The starting design is a 74-residue, three-helix minibinder directed at an anti-sigma factor antagonist from the FCB group of bacteria. Its first and third helices lie against a largely helical face of the target, with a mostly hydrophobic contact edged by charged residues. All structures and binding effects here are model predictions, and experiments might show otherwise.

Target sequence: MKLNSREQNGVIVLELKGKIMGGPDATVLKEAIREHVNKNAKNVVIDLKEVDWMNSTGLGIMISCLKTVREAGGEMRLSNVTDKIKSLLTITKLITVVDAYNSTDEAVASIGKQ

Starting binder: SNEFDDIFDFLLALAKDLEKRFEHDEDDELRRLIREFYRAARRLAEAKEKGEENEEDLEEALRILERIIDRIAQ

Folding the sequences together gives this model.
Amino acid sequence: MKLNSREQNGVIVLELKGKIMGGPDATVLKEAIREHVNKNAKNVVIDLKEVDWMNSTGLGIMISCLKTVREAGGEMRLSNVTDKIKSLLTITKLITVVDAYNSTDEAVASIGKQ
Amino acid sequence: SNEFDDIFDFLLALAKDLEKRFEHDEDDELRRLIREFYRAARRLAEAKEKGEENEEDLEEALRILERIIDRIAQ
Repeated sequence: MKLNSREQNGVIVLELKGKIMGGPDATVLKEAIREHVNKNAKNVVIDLKEVDWMNSTGLGIMISCLKTVREAGGEMRLSNVTDKIKSLLTITKLITVVDAYNSTDEAVASIGKQ
Repeated sequence: SNEFDDIFDFLLALAKDLEKRFEHDEDDELRRLIREFYRAARRLAEAKEKGEENEEDLEEALRILERIIDRIAQ
């Protein structure tokens, strides 16, 4: 998995590419989130446009990221979720808790709304 | 390919991952829920192995997983 980080309207956008499957992926994503949270940049959008698969470990990583962001008092959104990943989030009920958007712009715009 | 064709094995693998990932987490109730999820996922996988899988066991495992996620997102 590859990760690119950028900022949009005060929100950290993490652009992931490839598959979210294992231990190295956890370290990359966890460190990126913790780095931004430590700088008081606690709101995160995870852009899944180029993520084509996620296994059980990948889902565990996403759950851990959610916990880290929420403990910091931030909000986490998903953007550009493919049909395959959306099916996974739906069957595991994660879709009911983590707000998913068709675009990164929409996800960023949702931050701070109640 | 439908990597989700075997939801029972997926949930057991997820339960093992969460148990290891949150093993030292300070939230005692979260760890308790993860243990409950692991037991439910094991029962589901064992029932499938015997050809005795049922929707009620699957729904119980998913219900516990939802409680874990809700607690994290609070």

Residues belong to the binder unless identified as the target's. The working design, initially this sequence, is the best so far and the parent of each mutant.

## Position 4

F4, in the N-terminal loop, rests against target W53 and L88. Consider F4→E, which is predicted to improve binding and is carried forward. The glutamate hydrogen-bonds to the side chain and backbone of target S56, while F10 loses its own bond to that serine. A polar anchor may suit this loop better than a ring.

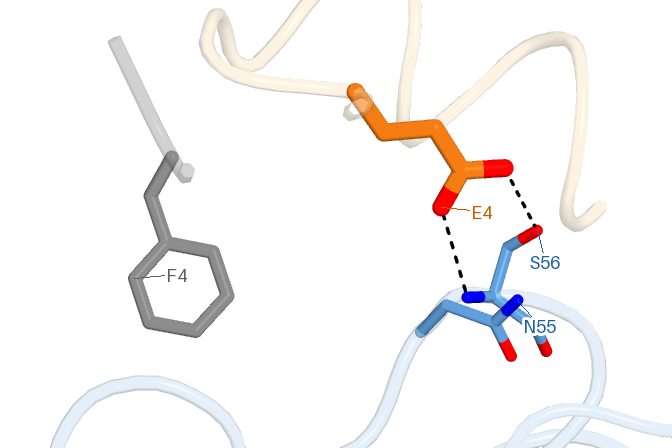
F4→E near target N55 and S56, with the old binder superposed on the new pose, the old side chain gray, the new one orange and target residues blue. Here and below, any dashes link polar atoms that lie close in one sampled model; the text counts only contacts that most of the models share.

## Position 4 again

E4→Q neutralizes the side chain bonded to target S56. With this replacement, the modelled association seems to deteriorate, and E4 stays. Glutamine makes no lasting contact despite its similar size, suggesting that the charge matters.

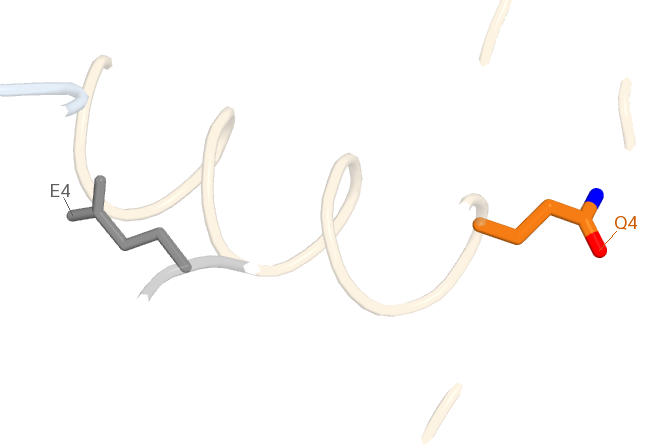
E4→Q, with no target residue near enough to draw.

## Positions 63 and 72

R63→G and I72→A shorten two side chains in helix 3, where R63 has no stable partner and I72 meets target L66 and K67. This variant probably binds better, by prediction, and becomes the working design. A72 only grazes the target, but L62 now reaches target I91, and A73 trades target V97 for L66. Less bulk may let the helix settle differently, though either replacement could be responsible.

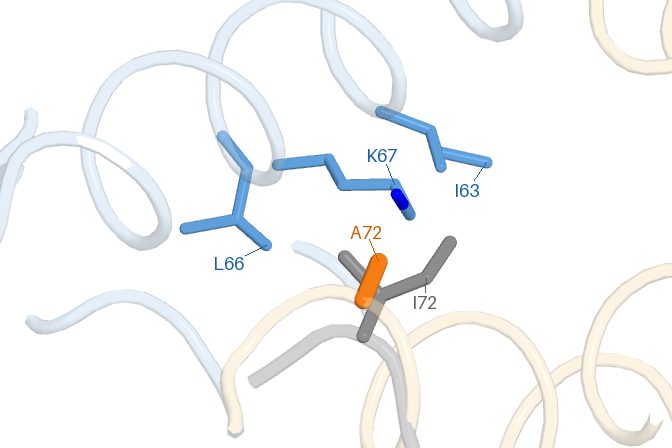
I72→A beside target I63, L66 and K67.

## Position 1

S1→W enlarges a terminal residue that skims target N55. The mutant is expected to bind about as avidly as the working design, and is not kept. Tryptophan merely brushes target M21, apparently finding no pocket, although E3 gains contact with target W53.

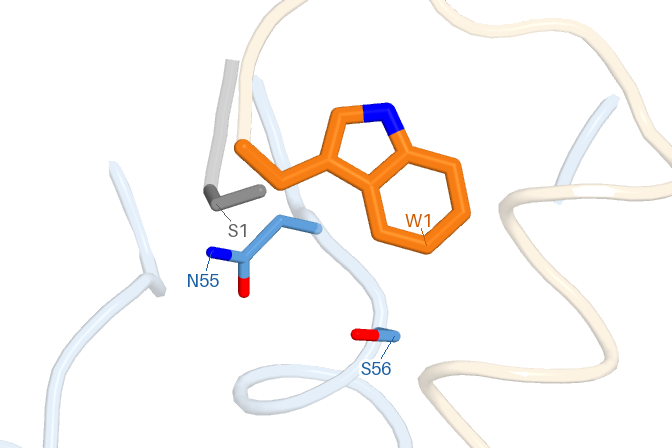
S1→W near target N55 and S56.

## Positions 65 and 69

In helix 3, L65 lies against target T92, and I69 against target I63, L94 and V97. Consider L65→R with I69→R, which is predicted to weaken binding greatly. No reliable pose emerges. Burying charge in this hydrophobic patch is a likely cause, though the replacements are not tested separately.

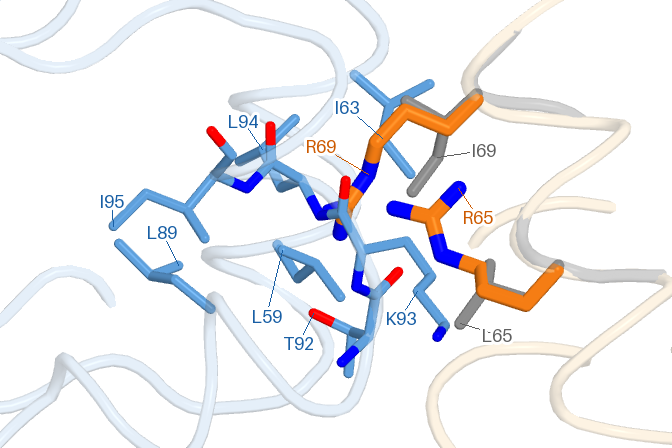
L65→R and I69→R, overlaid on the earlier pose near target I63, T92 and L94.

## Position 14

L14 in helix 1 contacts target S56 and L59. With L14→Y, the computed association seems to deteriorate sharply. The model cannot place the binder with confidence, perhaps because the ring is too large to fit against the target helix.

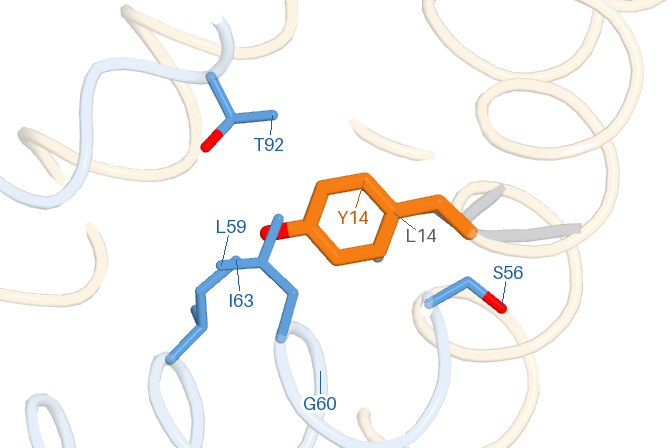
L14→Y, overlaid on the earlier pose near target S56, L59 and G60.

## Positions 22 and 73

F22 covers target I63, S64 and K67, while A73 touches target L66 and hydrogen-bonds through the backbone to target R70. The F22→L, A73→K variant probably binds far worse, according to the model. Its pose is uncertain. Losing the aromatic surface, placing lysine beside a target arginine, or both could be to blame.

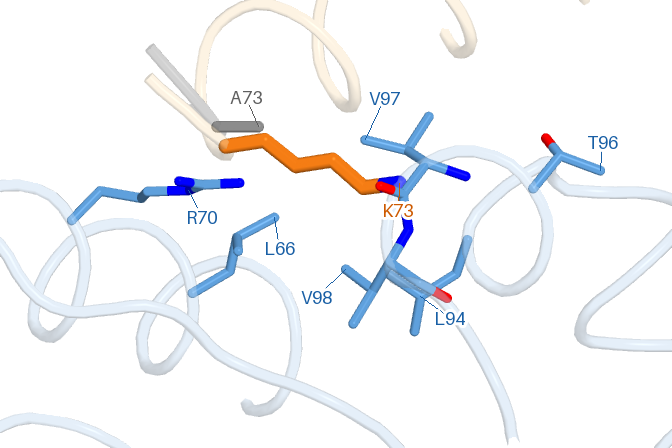
A73→K, overlaid on the earlier pose near target L66, R70 and V97.

## Positions 55 and 66

E55→A and E66→Q remove two negative charges from helix 3, where E55 has no regular partner and E66 leans on target K93. This mutant is predicted to bind more avidly, and both replacements are kept. Q66 retains K93 and adds a hydrogen bond to target T96, while F10, I69 and A73 gain contacts and L62 loses its hold on target I91. The new bond is a plausible cause, but A55 may contribute.

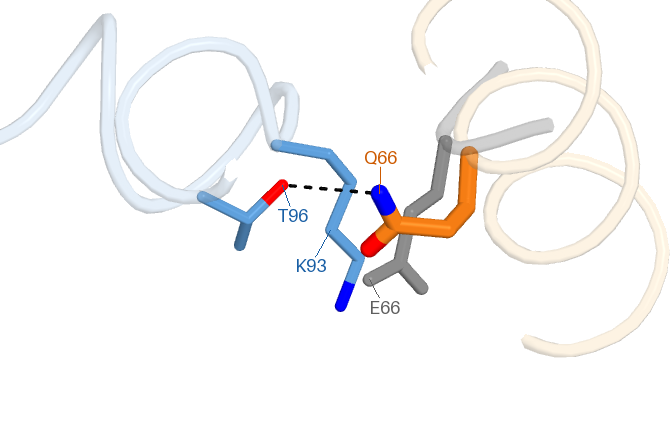
E66→Q with target K93 and T96.

## Positions 9, 30 and 70

D9 makes no sustained contact, L30 in helix 2 meets target K67, and D70 skims target V97. Consider D9→V, L30→F and D70→R, which together are expected to improve binding and join the working design. Their partners are unchanged. A72 closes on target K67, while F10, R21 and I69 each lose some contact. The ring may cover the lysine's aliphatic stem better, but the contacts do not clearly explain the gain.

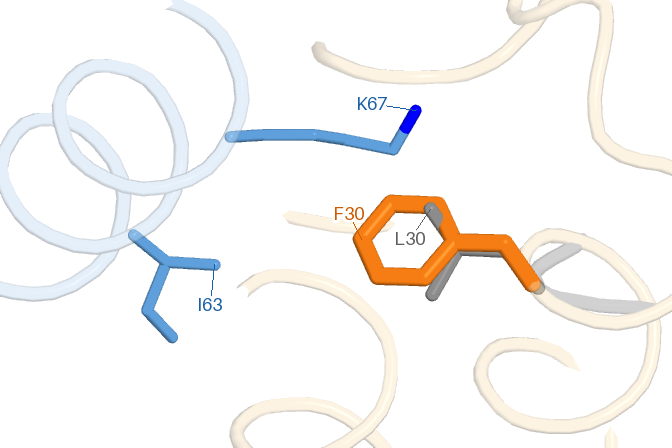
L30→F beside target I63 and K67.

## Positions 13 and 14

A13 grazes target S56, and L14 rests on target S56 and L59. With A13→L and L14→T, the predicted association seems to hold, and the working design is unchanged. Both new residues touch only lightly, but E4, F10 and D17 gain contacts that may compensate. Position 14 seems to accept shrinking more readily than enlargement, at least beside L13.

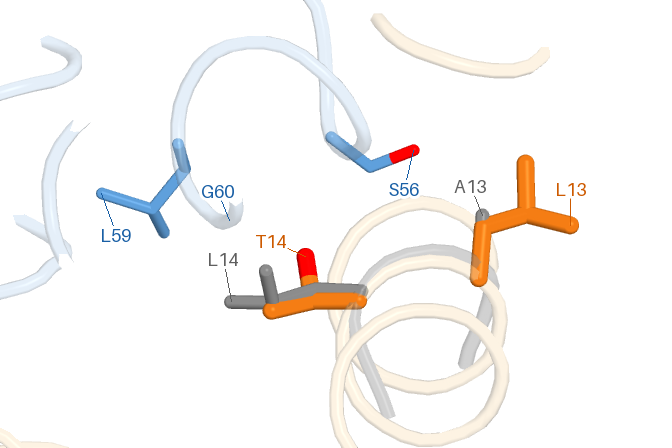
A13→L and L14→T near target S56, L59 and G60.

## Positions 21 and 66

R21 lies across target G60 and I61, and Q66 touches target K93 and bonds to target T96. The R21→H, Q66→F variant probably binds worse in the model. Histidine no longer reaches I61, and phenylalanine gains target V97 but cannot form the hydrogen bond. Either loss may outweigh a new bond from D17 to target T57.

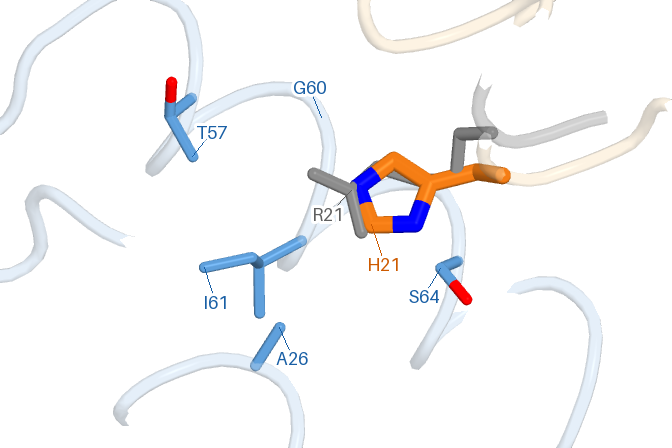
R21→H near target T57, G60 and I61.

## Positions 18 and 73

L18→A and A73→N alter residues that contact target I63 and target L66 and R70, respectively. This mutant is predicted to bind far less avidly than the working design. The pose shifts, leaving A18 brushing target I91 and N73 without a stable partner. Both original nonpolar residues may help hold the helices in register.

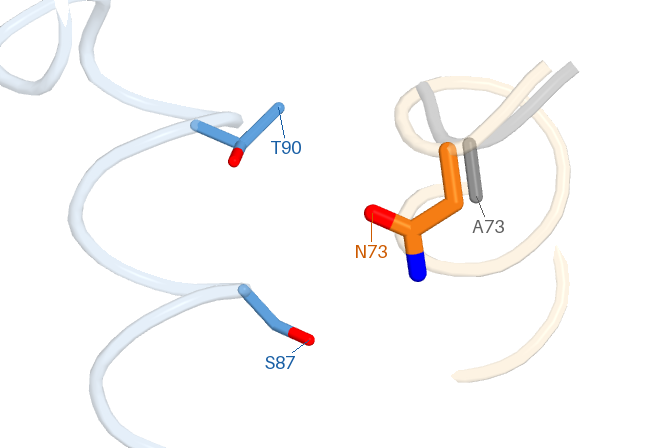
A73→N near target S87 and T90, with the old binder superposed on the new pose.

## Positions 13, 25 and 30

A13 skims target S56, the loop residue D25 forms a salt bridge with target K67 near target E71, and F30 also meets that lysine. Consider A13→G, D25→R and F30→M, which are computed to worsen binding greatly. R25 pairs with E71 and D27 takes over the bridge to K67, but M30 disengages. Losing the ring, or loosening helix 1 with glycine, may cost more than the new ion pairs return.

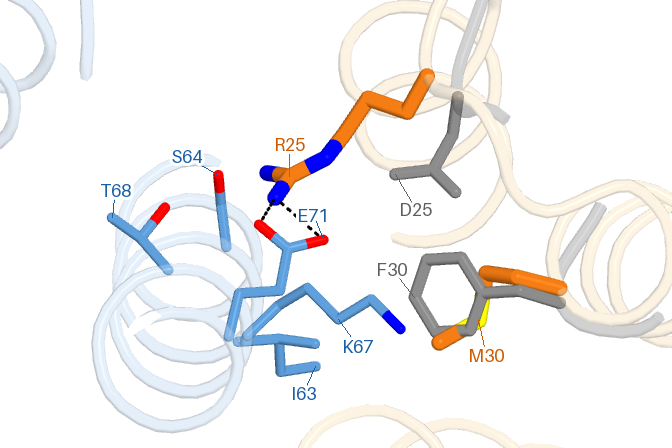
D25→R and F30→M near target K67 and E71.

## Positions 4, 62 and 72

In the working design E4 now rests on target W53, L62 grazes target I91, T92 and K93, and A72 meets target K67. With E4→Q, L62→T and A72→E, the modelled association seems to deteriorate. T62 sits closer against T92 and K93, but Q4 and E72 lack lasting partners, and A73 lets go of target L66 and R70. E4→Q was unfavorable alone and may explain part of the decline.

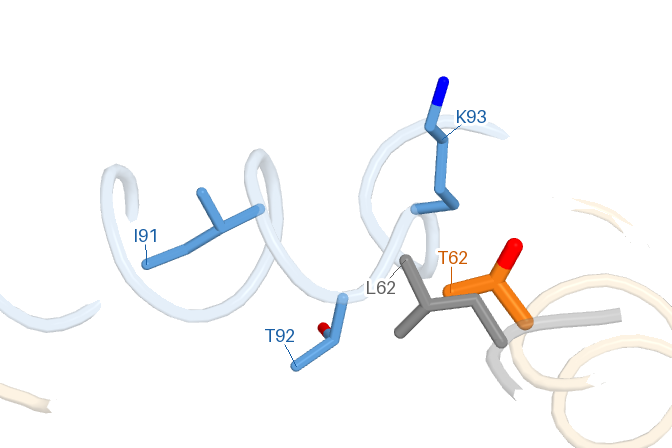
L62→T beside target I91, T92 and K93.

## Positions 65, 69 and 72

L65→V, I69→M and A72→K reshape the face of helix 3 that contacts target T92, I63, L94, V97 and K67. This variant probably binds far worse, by computation, and yields no dependable pose. The first two replacements stay hydrophobic but may fit poorly, while the new lysine could repel target K67.

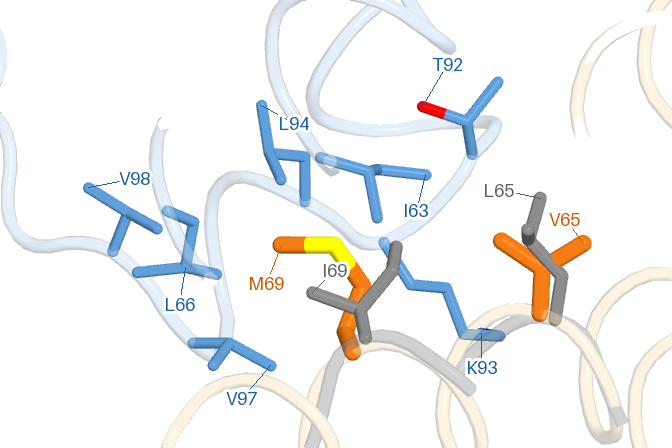
L65→V and I69→M, overlaid on the earlier pose near target I63, T92, L94 and V97.

## Positions 3, 22 and 65

E3 now supplies the hydrogen bonds to target S56, F22 covers target I63 and S64, and L65 meets target T92. The binder with E3→L, F22→M and L65→H is expected to bind much less avidly. H65 bonds to the backbone of T92, but L3 detaches, M22 only brushes target K67, and F30 and Q66 lose interactions. Loss of the polar anchor or the ring is a likely cause.

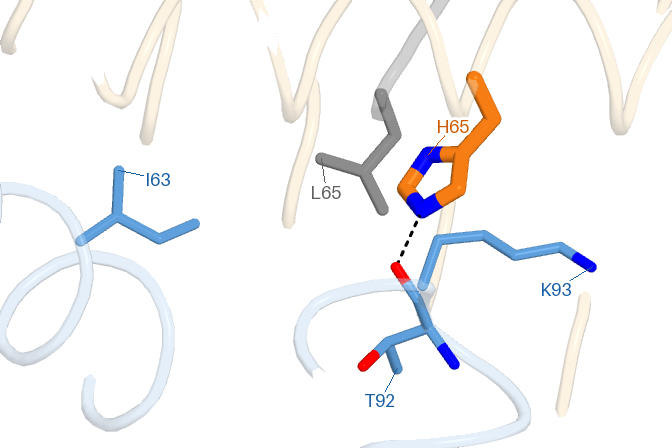
L65→H with target I63, T92 and K93.

## Positions 70 and 72

R70 lightly touches target V97, and A72 lies against target K67. Consider R70→L with A72→K, which is predicted to worsen binding severely. No trustworthy pose is found. K72 has now appeared in two such mutants, implicating crowding or repulsion at target K67, although it is never tested alone.

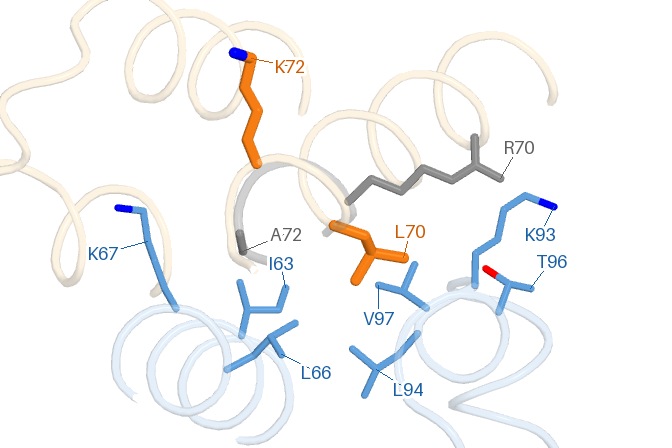
R70→L and A72→K, overlaid on the earlier pose near target L66, K67 and V97.

## Positions 22 and 65

F22 contacts target I63 and S64, and L65 contacts target T92. With F22→W and L65→H, the computed association seems to hold, and the working design stands. Tryptophan keeps both partners and adds target K67, while histidine again bonds to the backbone of T92. H65 is thus tolerated here, suggesting that the earlier H65 mutant suffered mainly from E3→L or F22→M.

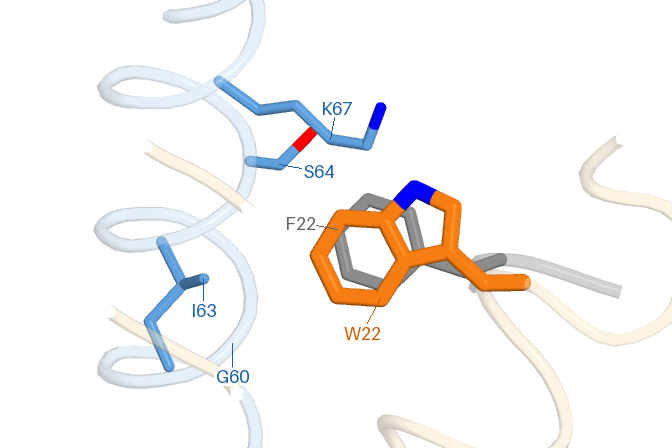
F22→W beside target I63, S64 and K67.

## What the predictions favor

The best design carries F4→E, D9→V, L30→F, E55→A, R63→G, E66→Q, D70→R and I72→A. It has a confidently modelled interface and is predicted to bind far better than the starting design.

Final binder: SNEEDDIFVFLLALAKDLEKRFEHDEDDEFRRLIREFYRAARRLAEAKEKGEENAEDLEEALGILQRIIRRAAQ

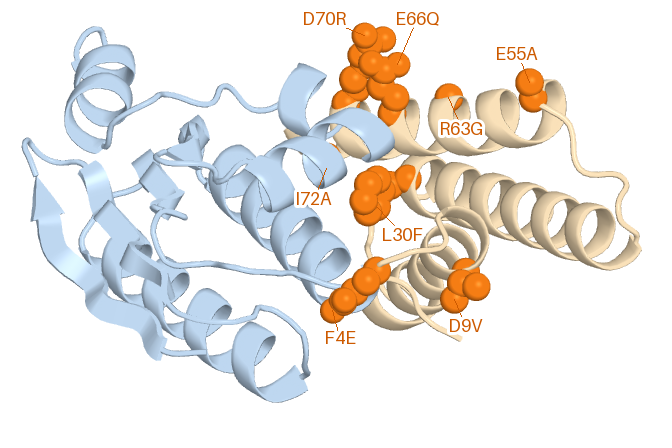
The final complex, with the target pale blue, the binder pale orange and side chains that differ from the start as orange spheres.

The predictions favor a closely fitted hydrophobic center. I7, F10, L14 and L18 cover target I91, L88, L59 and I63, while I69 meets target I63, L94 and V97. Aromatic residues appear to suit positions 22 and 30, near target I63 and K67, and position 65 accepts leucine or, alongside W22, histidine against target T92.

Around this center, the models favor glutamates at positions 3 and 4 near target S56 and W53, a long arginine at 21 over target G60 and I61, aspartate at 25 facing target K67, and glutamine at 66 bonding to target T96. Alanine appears to suit positions 72 and 73.

The clearest replacements to avoid, each predicted to be unfavorable alone, are tyrosine at 14 and glutamine at 4. Evidence from combined replacements also argues against arginines at 65 and 69, long charged or larger polar residues at 72 and 73, trimming L18, and removing the rings at 22 and 30.